Nanobody variants against FK506-binding protein 1A

The starting design is a 116-residue nanobody modelled against FK506-binding protein 1A from leotiomyceta.

Target sequence: MTIPQLDGLQIEVQQEGQGTRETRRGDNVDVHYKGVLTSGKKFDASYDRGEPLNFTVGQGQVIKGWDEGLLGMKIGEKRKLTIAPHLAYGNRAVGGIIPANSTLIFETELVGIKGVQKGE

Starting nanobody: EVQLVESGGGLVQPGRSLTLSCAASGFTVDSSGMGWYRQAPGKQRELVAAIVGELAYYADSVKGRFTISRDNAKNSIYLQMNSLRPEDTALYYCAAQILPKLDIYWGQGTQVTVSS

Predicted complex (target, then binder):
């Protein structure tokens, strides 16, 4: 699937997934991730807690860079997302951990899509 | 359902200590950014302390006096408040934000009053 180019979102496929089924809006997905600032400082990682983040893609449950950047993924695919502030938290500082106007870098892995078996 | 329940507030004299607790349900405290905010009468709510993973943040006004901590076994976070001052008087709220999610979850607040 060709992902529409958004100003401020860079997507790098780091590992191919399996099968032909790609994520689309409305899918309930499980995603592992590591989030860092442009300085390289880690602000979060689902791996450290032993479970992926579950959410529905394309419905505004997550920052816009995720809702757009995680479309067209196959199960097992890994992507690096570089997300400008307007597609993340904008000029809001988040909990003192993410400064205002931060570009966020996420390394993501699609673990599963509800109702879809690996290799489909 | 996500719930945050604060406790531990009260009336104390300047220079004394209090520990606030926040019990979480509906998520695990190590899977989110957690924080303490406070709102004094006539002022805006301000971030006091936050914890995400191994990182802690403190407002300048409380640095060196307050300590945030997490107990994963009790699914709780705490705010140890030492050397309390009258200006620390406020309603203290526990908050959770699961990055990269957008929702912020708030507790009902617990009152801390510091006066002689």
């Amino acid at each position: 699937m060709t992902i529409p180019q958004l100003d401020g979102l860079q997507i790098e496929v780091q590992q191919e997934g399996q099968g032909t089924r790609e994520t689309r809006r409305g899918d309930n997905v499980d995603v592992h991730y590591k989030g860092v600032l442009t300085s390289g400082k880690k602000f979060d990682a689902s791996y450290d807690r032993g479970e992926p983040l579950n959410f529905t893609v394309g419905q505004g449950q997550v920052i816009k860079g995720w809702d757009e950047g995680l479309l067209g993924m196959k199960i097992g695919e890994k992507r690096k997302l570089t997300i400008a502030p307007h597609l993340a938290y904008g000029n809001r500082a988040v909990g003192g951990i993410i400064p205002a106007n931060s570009t966020l870098i996420f390394e993501t892995e699609l673990v599963g899509i509800k109702g879809v078996q690996k290799g489909e | 359902e996500v719930q945050l329940v604060e406790s531990g507030g009260g009336l104390v004299q300047p220079g004394r200590s209090l520990t606030l607790s926040c019990a979480a349900s509906g998520f695990t405290v190590d899977s989110s950014g957690m924080g303490w905010y406070r709102q004094a009468p006539g002022k805006q709510r301000e971030l006091v302390a936050a914890i995400v993973g191994e990182l802690a943040y403190y407002a300048d006004s409380v640095k060196g006096r307050f300590t945030i901590s997490r107990d994963n076994a009790k699914n709780s976070i705490y705010l140890q408040m030492n050397s309390l001052r009258p200006e620390d008087t406020a309603l203290y709220y526990c908050a959770a934000q699961i990055l990269p999610k957008l929702d912020i979850y708030w507790g009902q607040g617990t009152q801390v009053t510091v006066s002689s």

Numbering is sequential along each chain, with no antibody scheme, and residues belong to the nanobody unless marked as the target's. CDR3 residues Leu99 to Leu102 lie in and around a pocket lined by target Tyr33, Val62, Ile63, Trp66, Tyr89 and Phe106. CDR2 rests on the target loop at Gly95 to Ile97, and CDR1 meets target Arg49.

All structures and effects on binding here come from a computer model's assessment of the interface, not from measurement. Each trial modifies the best design so far, called the template, and is compared with it.

1. Ser31Asp and Pro100Ala are tried together. Ser31 touches target Arg49, while Pro100 sits in the pocket, its backbone hydrogen-bonded to target Ile63 and Tyr89. The modelled interface deteriorates. No reliable pose emerges; losing the proline ring's packing is a plausible cause, but the replacements cannot be separated.

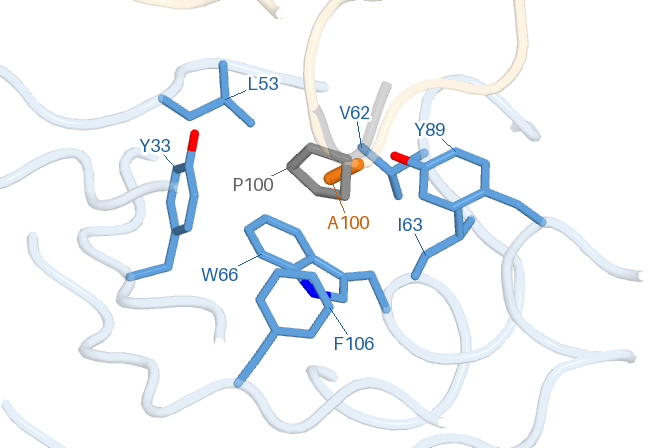
Pro100Ala near target Tyr33, Trp66 and Phe106, with the old side chain gray, the new one orange and target residues blue. Throughout, dashed lines are the polar contacts of just the one model drawn; the text counts only contacts that most of the models share.

2. Asp30Arg accompanies Pro100Tyr, changing a residue that grazes target Arg49 along with the pocket proline. The pair is expected to hurt binding. The variant cannot be placed with confidence, so crowding by the tyrosine is only a guess.

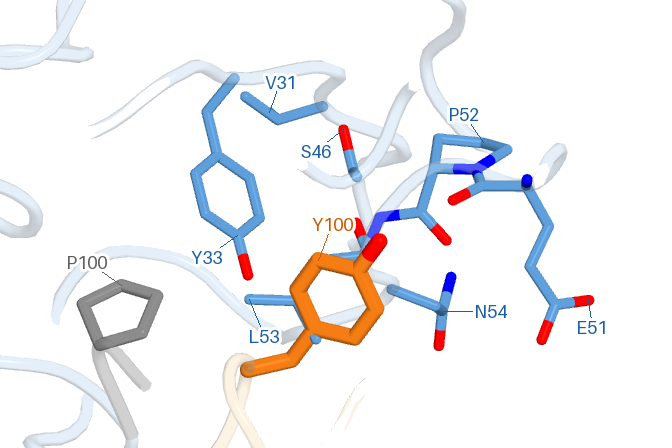
Pro100Tyr, with the variant laid onto the earlier design's pose, near target Tyr33, Glu51 and Leu53.

3. Leu55Asn puts a polar amide in place of a CDR2 leucine that leans on target Ile97. The modelled interface is essentially unchanged, and the template stays. Asn55 only brushes target Lys41, suggesting that the leucine's contact contributes little.

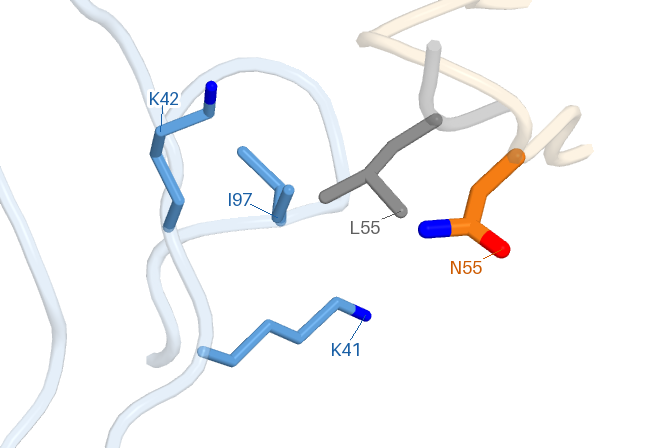
Leu55Asn beside target Lys41, Lys42 and Ile97.

4. Leu55Asn is now paired with Ile98Lys. Leu55 lies against target Ile97, and Ile98 in CDR3 just reaches target Leu53. The modelled interface improves, and both replacements enter the template. Lys98 packs against target Leu53 and forms a salt bridge with target Glu51, while Asn55 has no lasting contact. Since Leu55Asn alone is neutral, the lysine probably supplies the gain, offering both a hydrocarbon stem and a charged tip.

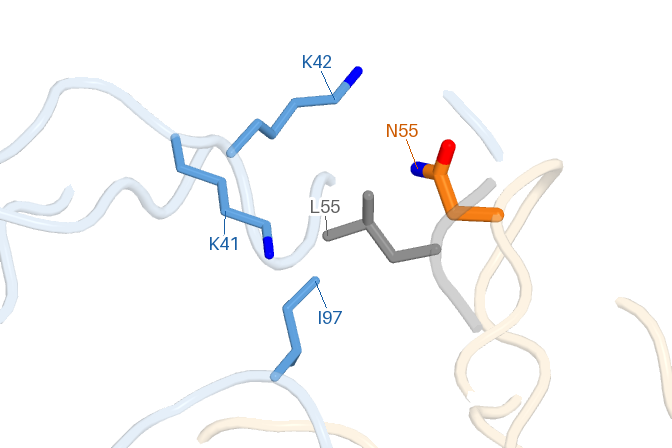
Leu55Asn in the double variant, with target Lys41, Lys42 and Ile97.

5. Gly33Leu adds a side chain at a CDR1 position with no stable target contact. This is expected to help greatly and is carried forward. Leu33 meets target Val94, Val52 reaches target Asp44, and Asn55 hydrogen-bonds to the backbone of target Lys42, although CDR3 gives up some packing. The leucine likely fills an empty space beside the target's nonpolar loop.

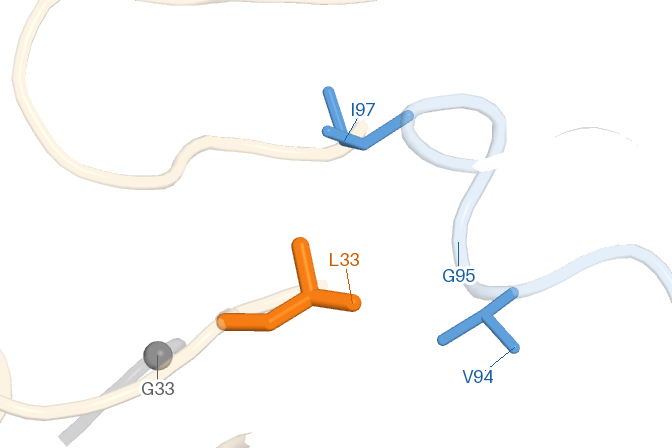
Gly33Leu with target Val94, Gly95 and Ile97.

6. Pro100Glu replaces the ring nestled against target Val62, Ile63, Trp66 and Phe106. The modelled interface deteriorates sharply. There is no trustworthy pose, but burying a carboxylate among these hydrophobic side chains would probably be costly.

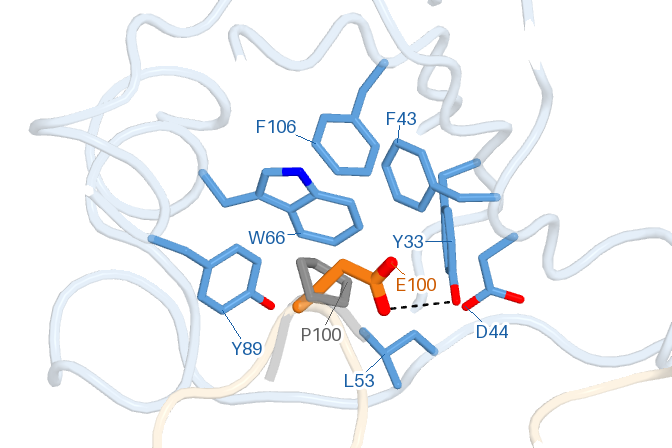
Pro100Glu among target Tyr33, Phe43, Trp66 and Phe106.

7. Ser31Trp and Pro100Ile alter the contact with target Arg49 and the pocket residue, respectively. Together they are expected to hurt badly. Trp31 covers target Asp48 and Arg49, and Ile100 keeps the backbone hydrogen bonds and most of the packing, but Leu99 loses its hydrogen bond to target Tyr33. Isoleucine may fail to hold the loop's shape as proline does, though the tryptophan could also be responsible.

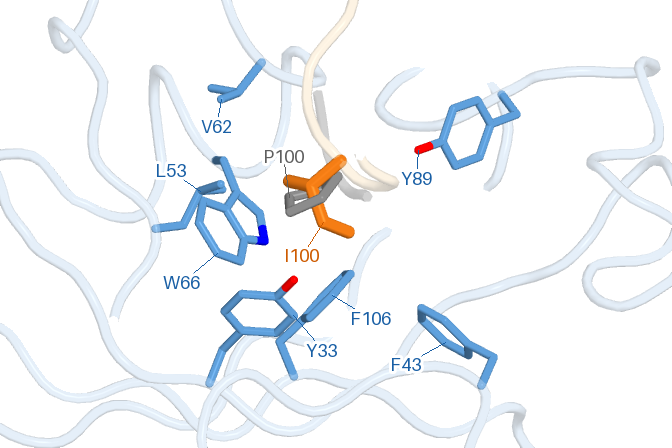
Pro100Ile among target Tyr33, Val62, Trp66 and Phe106.

8. Ala56Ile enlarges a CDR2 residue that has no persistent contact with the target. The modelled interface improves, making this the template. Ile56 also stays off the target, but Leu33 gains target Gly95 and Asn55 gains target Ile97, while Pro100 leaves target Leu53. The effect appears indirect, perhaps through the conformation of CDR2.

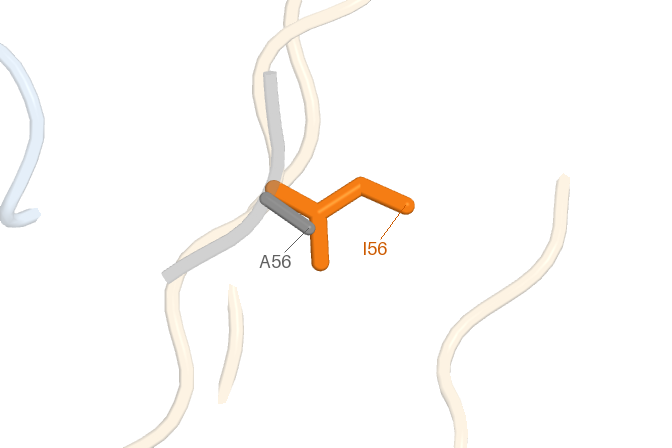
Ala56Ile, with no target residue close enough to be drawn.

9. Asp30Arg is tried alone. Asp30 hydrogen-bonds through its backbone to target Arg49 and lies near the like-charged target Glu51. The replacement is expected to hurt. Arg30 bonds to the backbone of target Asp48 and Arg49, but Leu33 loses target Val94 and Val52 loses target Asp44. That lost packing may outweigh any relief of charge repulsion.

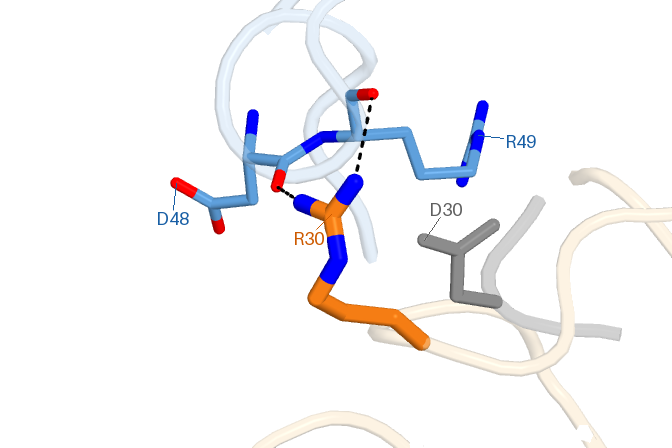
Asp30Arg beside target Asp48 and Arg49.

10. Leu99Val shortens a residue that touches target Phe43 and Tyr89 and makes a backbone hydrogen bond to target Tyr33. A large deterioration of the modelled interface follows. Val99 keeps all of these interactions and adds target Ile98, so the contacts do not explain the result.

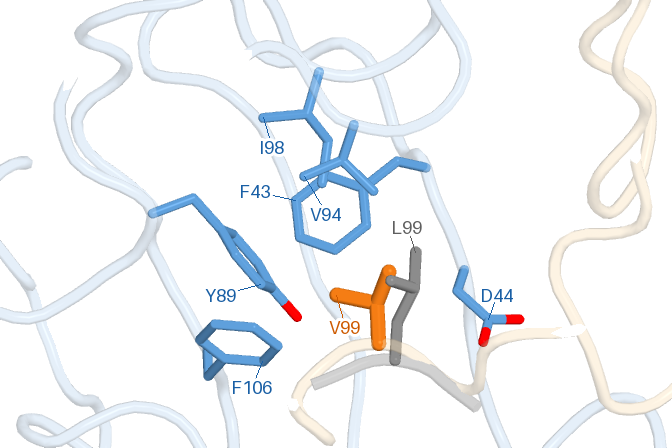
Leu99Val near target Phe43, Tyr89 and Ile98.

11. Ser31His is combined with Gln97Phe. Ser31 rests on target Arg49, and Gln97 skims target Tyr89 and Val94. The modelled interface deteriorates. His31 touches target Asp48, while Phe97 takes up target Val94 and Gly95 as Leu33 and Ala50 lose their contacts there. The ring may displace useful packing, though neither replacement is isolated.

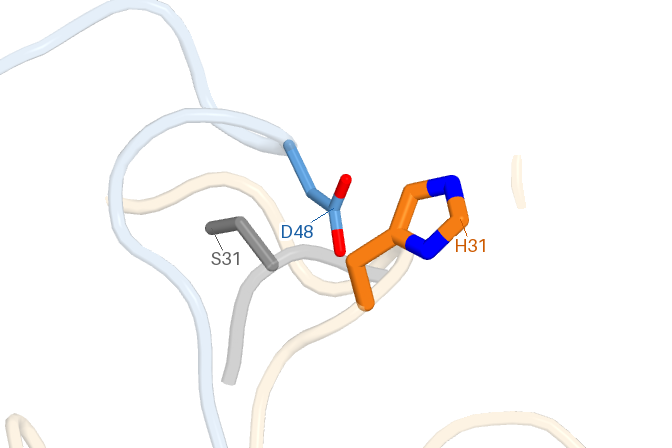
Ser31His beside target Asp48, with the old binder laid onto the new pose.

12. Ser31Arg puts a long cationic side chain where serine meets target Arg49. Binding is expected to suffer. Arg31 makes a salt bridge with target Glu51, but also lies against the positive target Arg49, and Leu99 loses target Phe43. These costs may exceed the value of the new bridge.

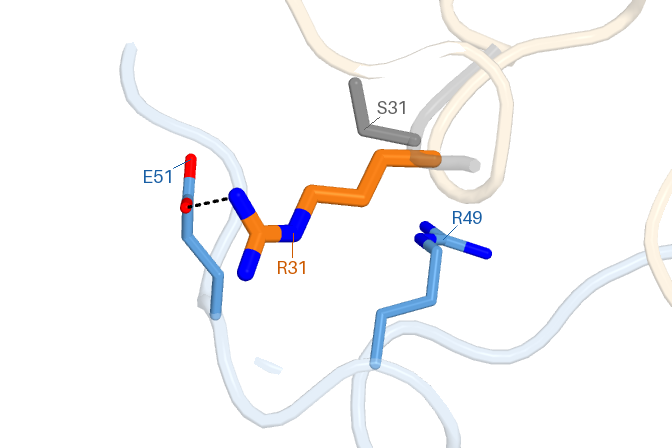
Ser31Arg with target Arg49 and Glu51.

13. Pro100Trp and Lys101Val change the pocket proline and its neighbour, which lies along target Leu53 and hydrogen-bonds to target Asn54 and Tyr89. The modelled interface deteriorates severely. Trp100 contacts much of the aromatic lining, but Val101 hardly engages the target and Leu99 loses its bond to target Tyr33. Distortion by the large ring, loss of the lysine, or both could account for this.

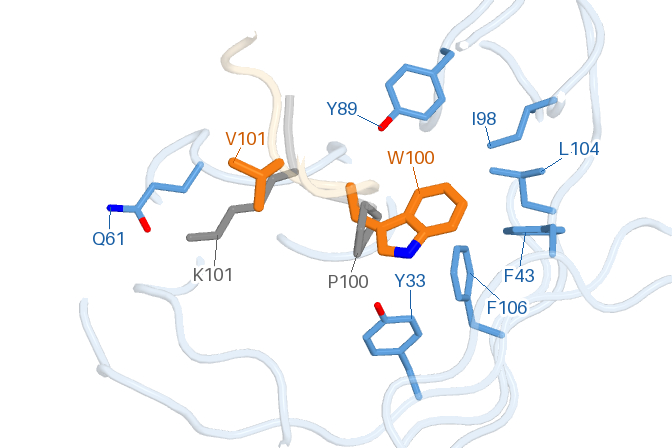
Pro100Trp and Lys101Val near target Tyr33, Phe43, Gln61 and Tyr89.

14. Ala50Leu enlarges the CDR2 methyl group that sits against target Gly95. It is expected to hurt considerably. Leu50 reaches target Val94 and Ile97, while Leu33 loses target Val94 and Gly95. The leucines probably compete for the same space.

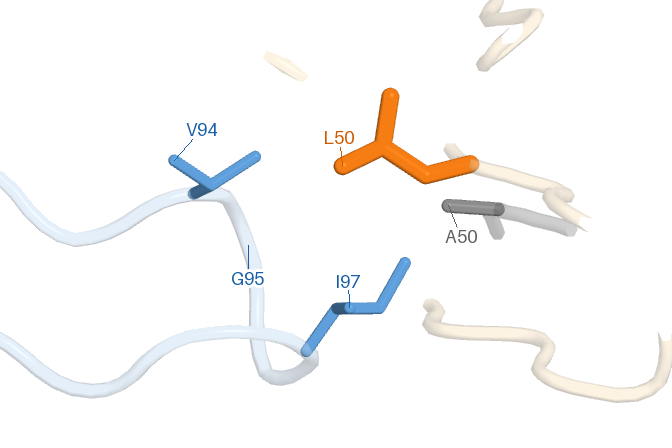
Ala50Leu with target Val94, Gly95 and Ile97.

15. Lys98Asp comes with Ile104Val. In this template Lys98 packs against target Leu53, and Ile104 has no regular partner on the target. The modelled interface becomes much worse. Asp98 still touches target Leu53, but Leu33 and Ala50 come away from target Gly95. A negative charge near target Glu51 may be unfavourable, although a role for Val104 cannot be excluded.

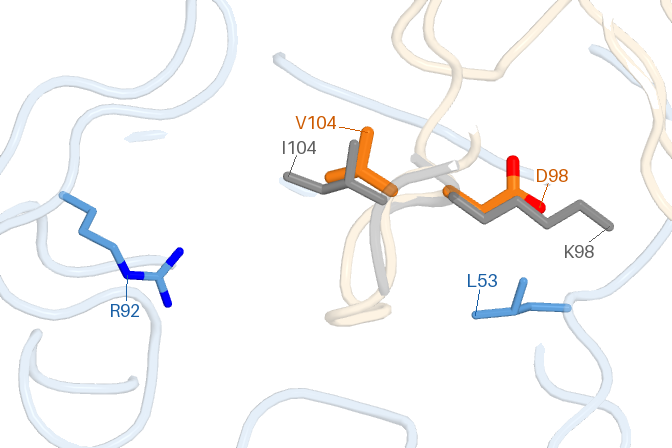
Lys98Asp and Ile104Val with target Leu53 and Arg92.

16. Ser32Ala and Gly53Ser are small replacements in CDR1 and CDR2, at positions lacking consistent target contacts. The pair is expected to help, and both join the template. Ala32 remains out of contact, while Ser53 lightly touches target Lys42, Phe43, Asp44 and Asp48. A closer fit there is possible, but these faint contacts do not establish which replacement matters.

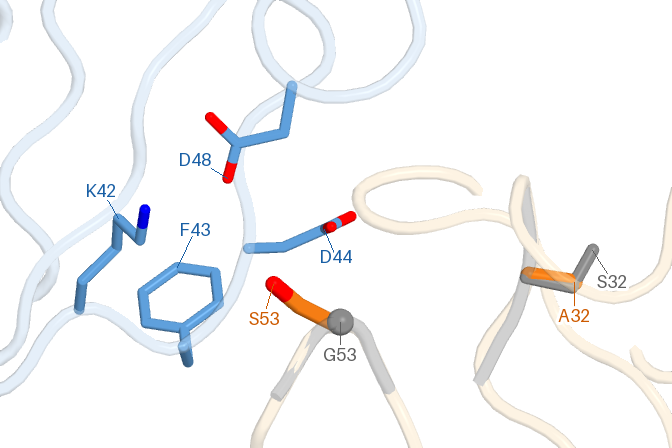
Gly53Ser and Ser32Ala with target Lys42, Phe43, Asp44 and Asp48.

17. Val52Leu lengthens a side chain touching target Asp44 and Ile97. Predicted binding stays about level, so the template keeps valine. Leu52 adds target Phe43 as Leu99 loses it, which looks like an even exchange.

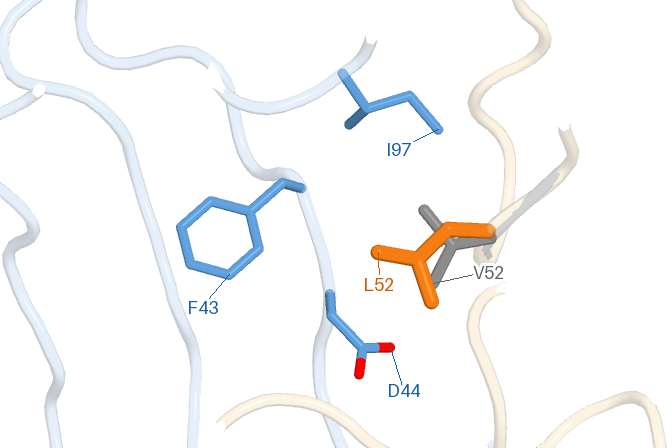
Val52Leu near target Phe43, Asp44 and Ile97.

The best design is the template from trial 16, carrying Ser32Ala, Gly33Leu, Gly53Ser, Leu55Asn, Ala56Ile and Ile98Lys. Its interface is confidently modelled and predicted to be far better than that of the starting design.

Final nanobody: EVQLVESGGGLVQPGRSLTLSCAASGFTVDSALMGWYRQAPGKQRELVAAIVSENIYYADSVKGRFTISRDNAKNSIYLQMNSLRPEDTALYYCAAQKLPKLDIYWGQGTQVTVSS

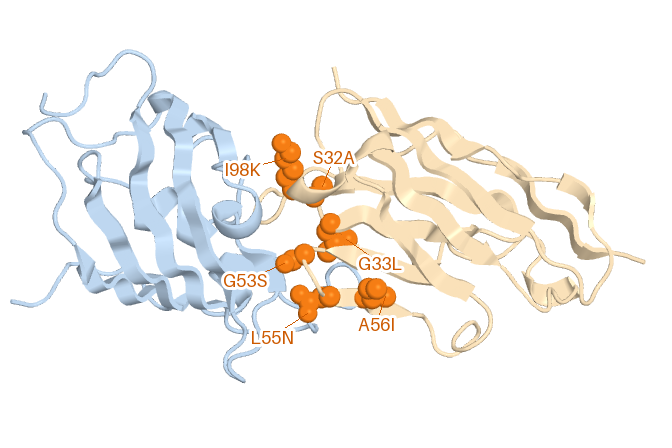
The whole final complex, with the target pale blue, the binder pale orange and side chains that differ from the start as orange spheres.

The predictions favor a binder anchored by Leu99, Pro100, Lys101 and Leu102, which combine nonpolar packing with backbone hydrogen bonds to target Tyr33, Gln61, Ile63 and Tyr89. Every variant lacking Pro100 fares worse, although only glutamate is tested alone. That preference is consistent with the target belonging to a family of prolyl isomerases. Position 99 strongly prefers leucine to valine, and position 98 appears to suit lysine, though its salt bridge does not persist in the final model.

Against the target loop from Val94 to Ile97, the predictions favor hydrophobic leucine at 33, small alanine at 50, and valine or leucine at 52. Position 55 accepts leucine or asparagine, while Ile56 and the Ala32 and Ser53 pair are expected to help with little direct contact. The changes to avoid are a negative charge in the pocket, arginine at 30 or 31, and added bulk that pushes Leu33 off the target loop.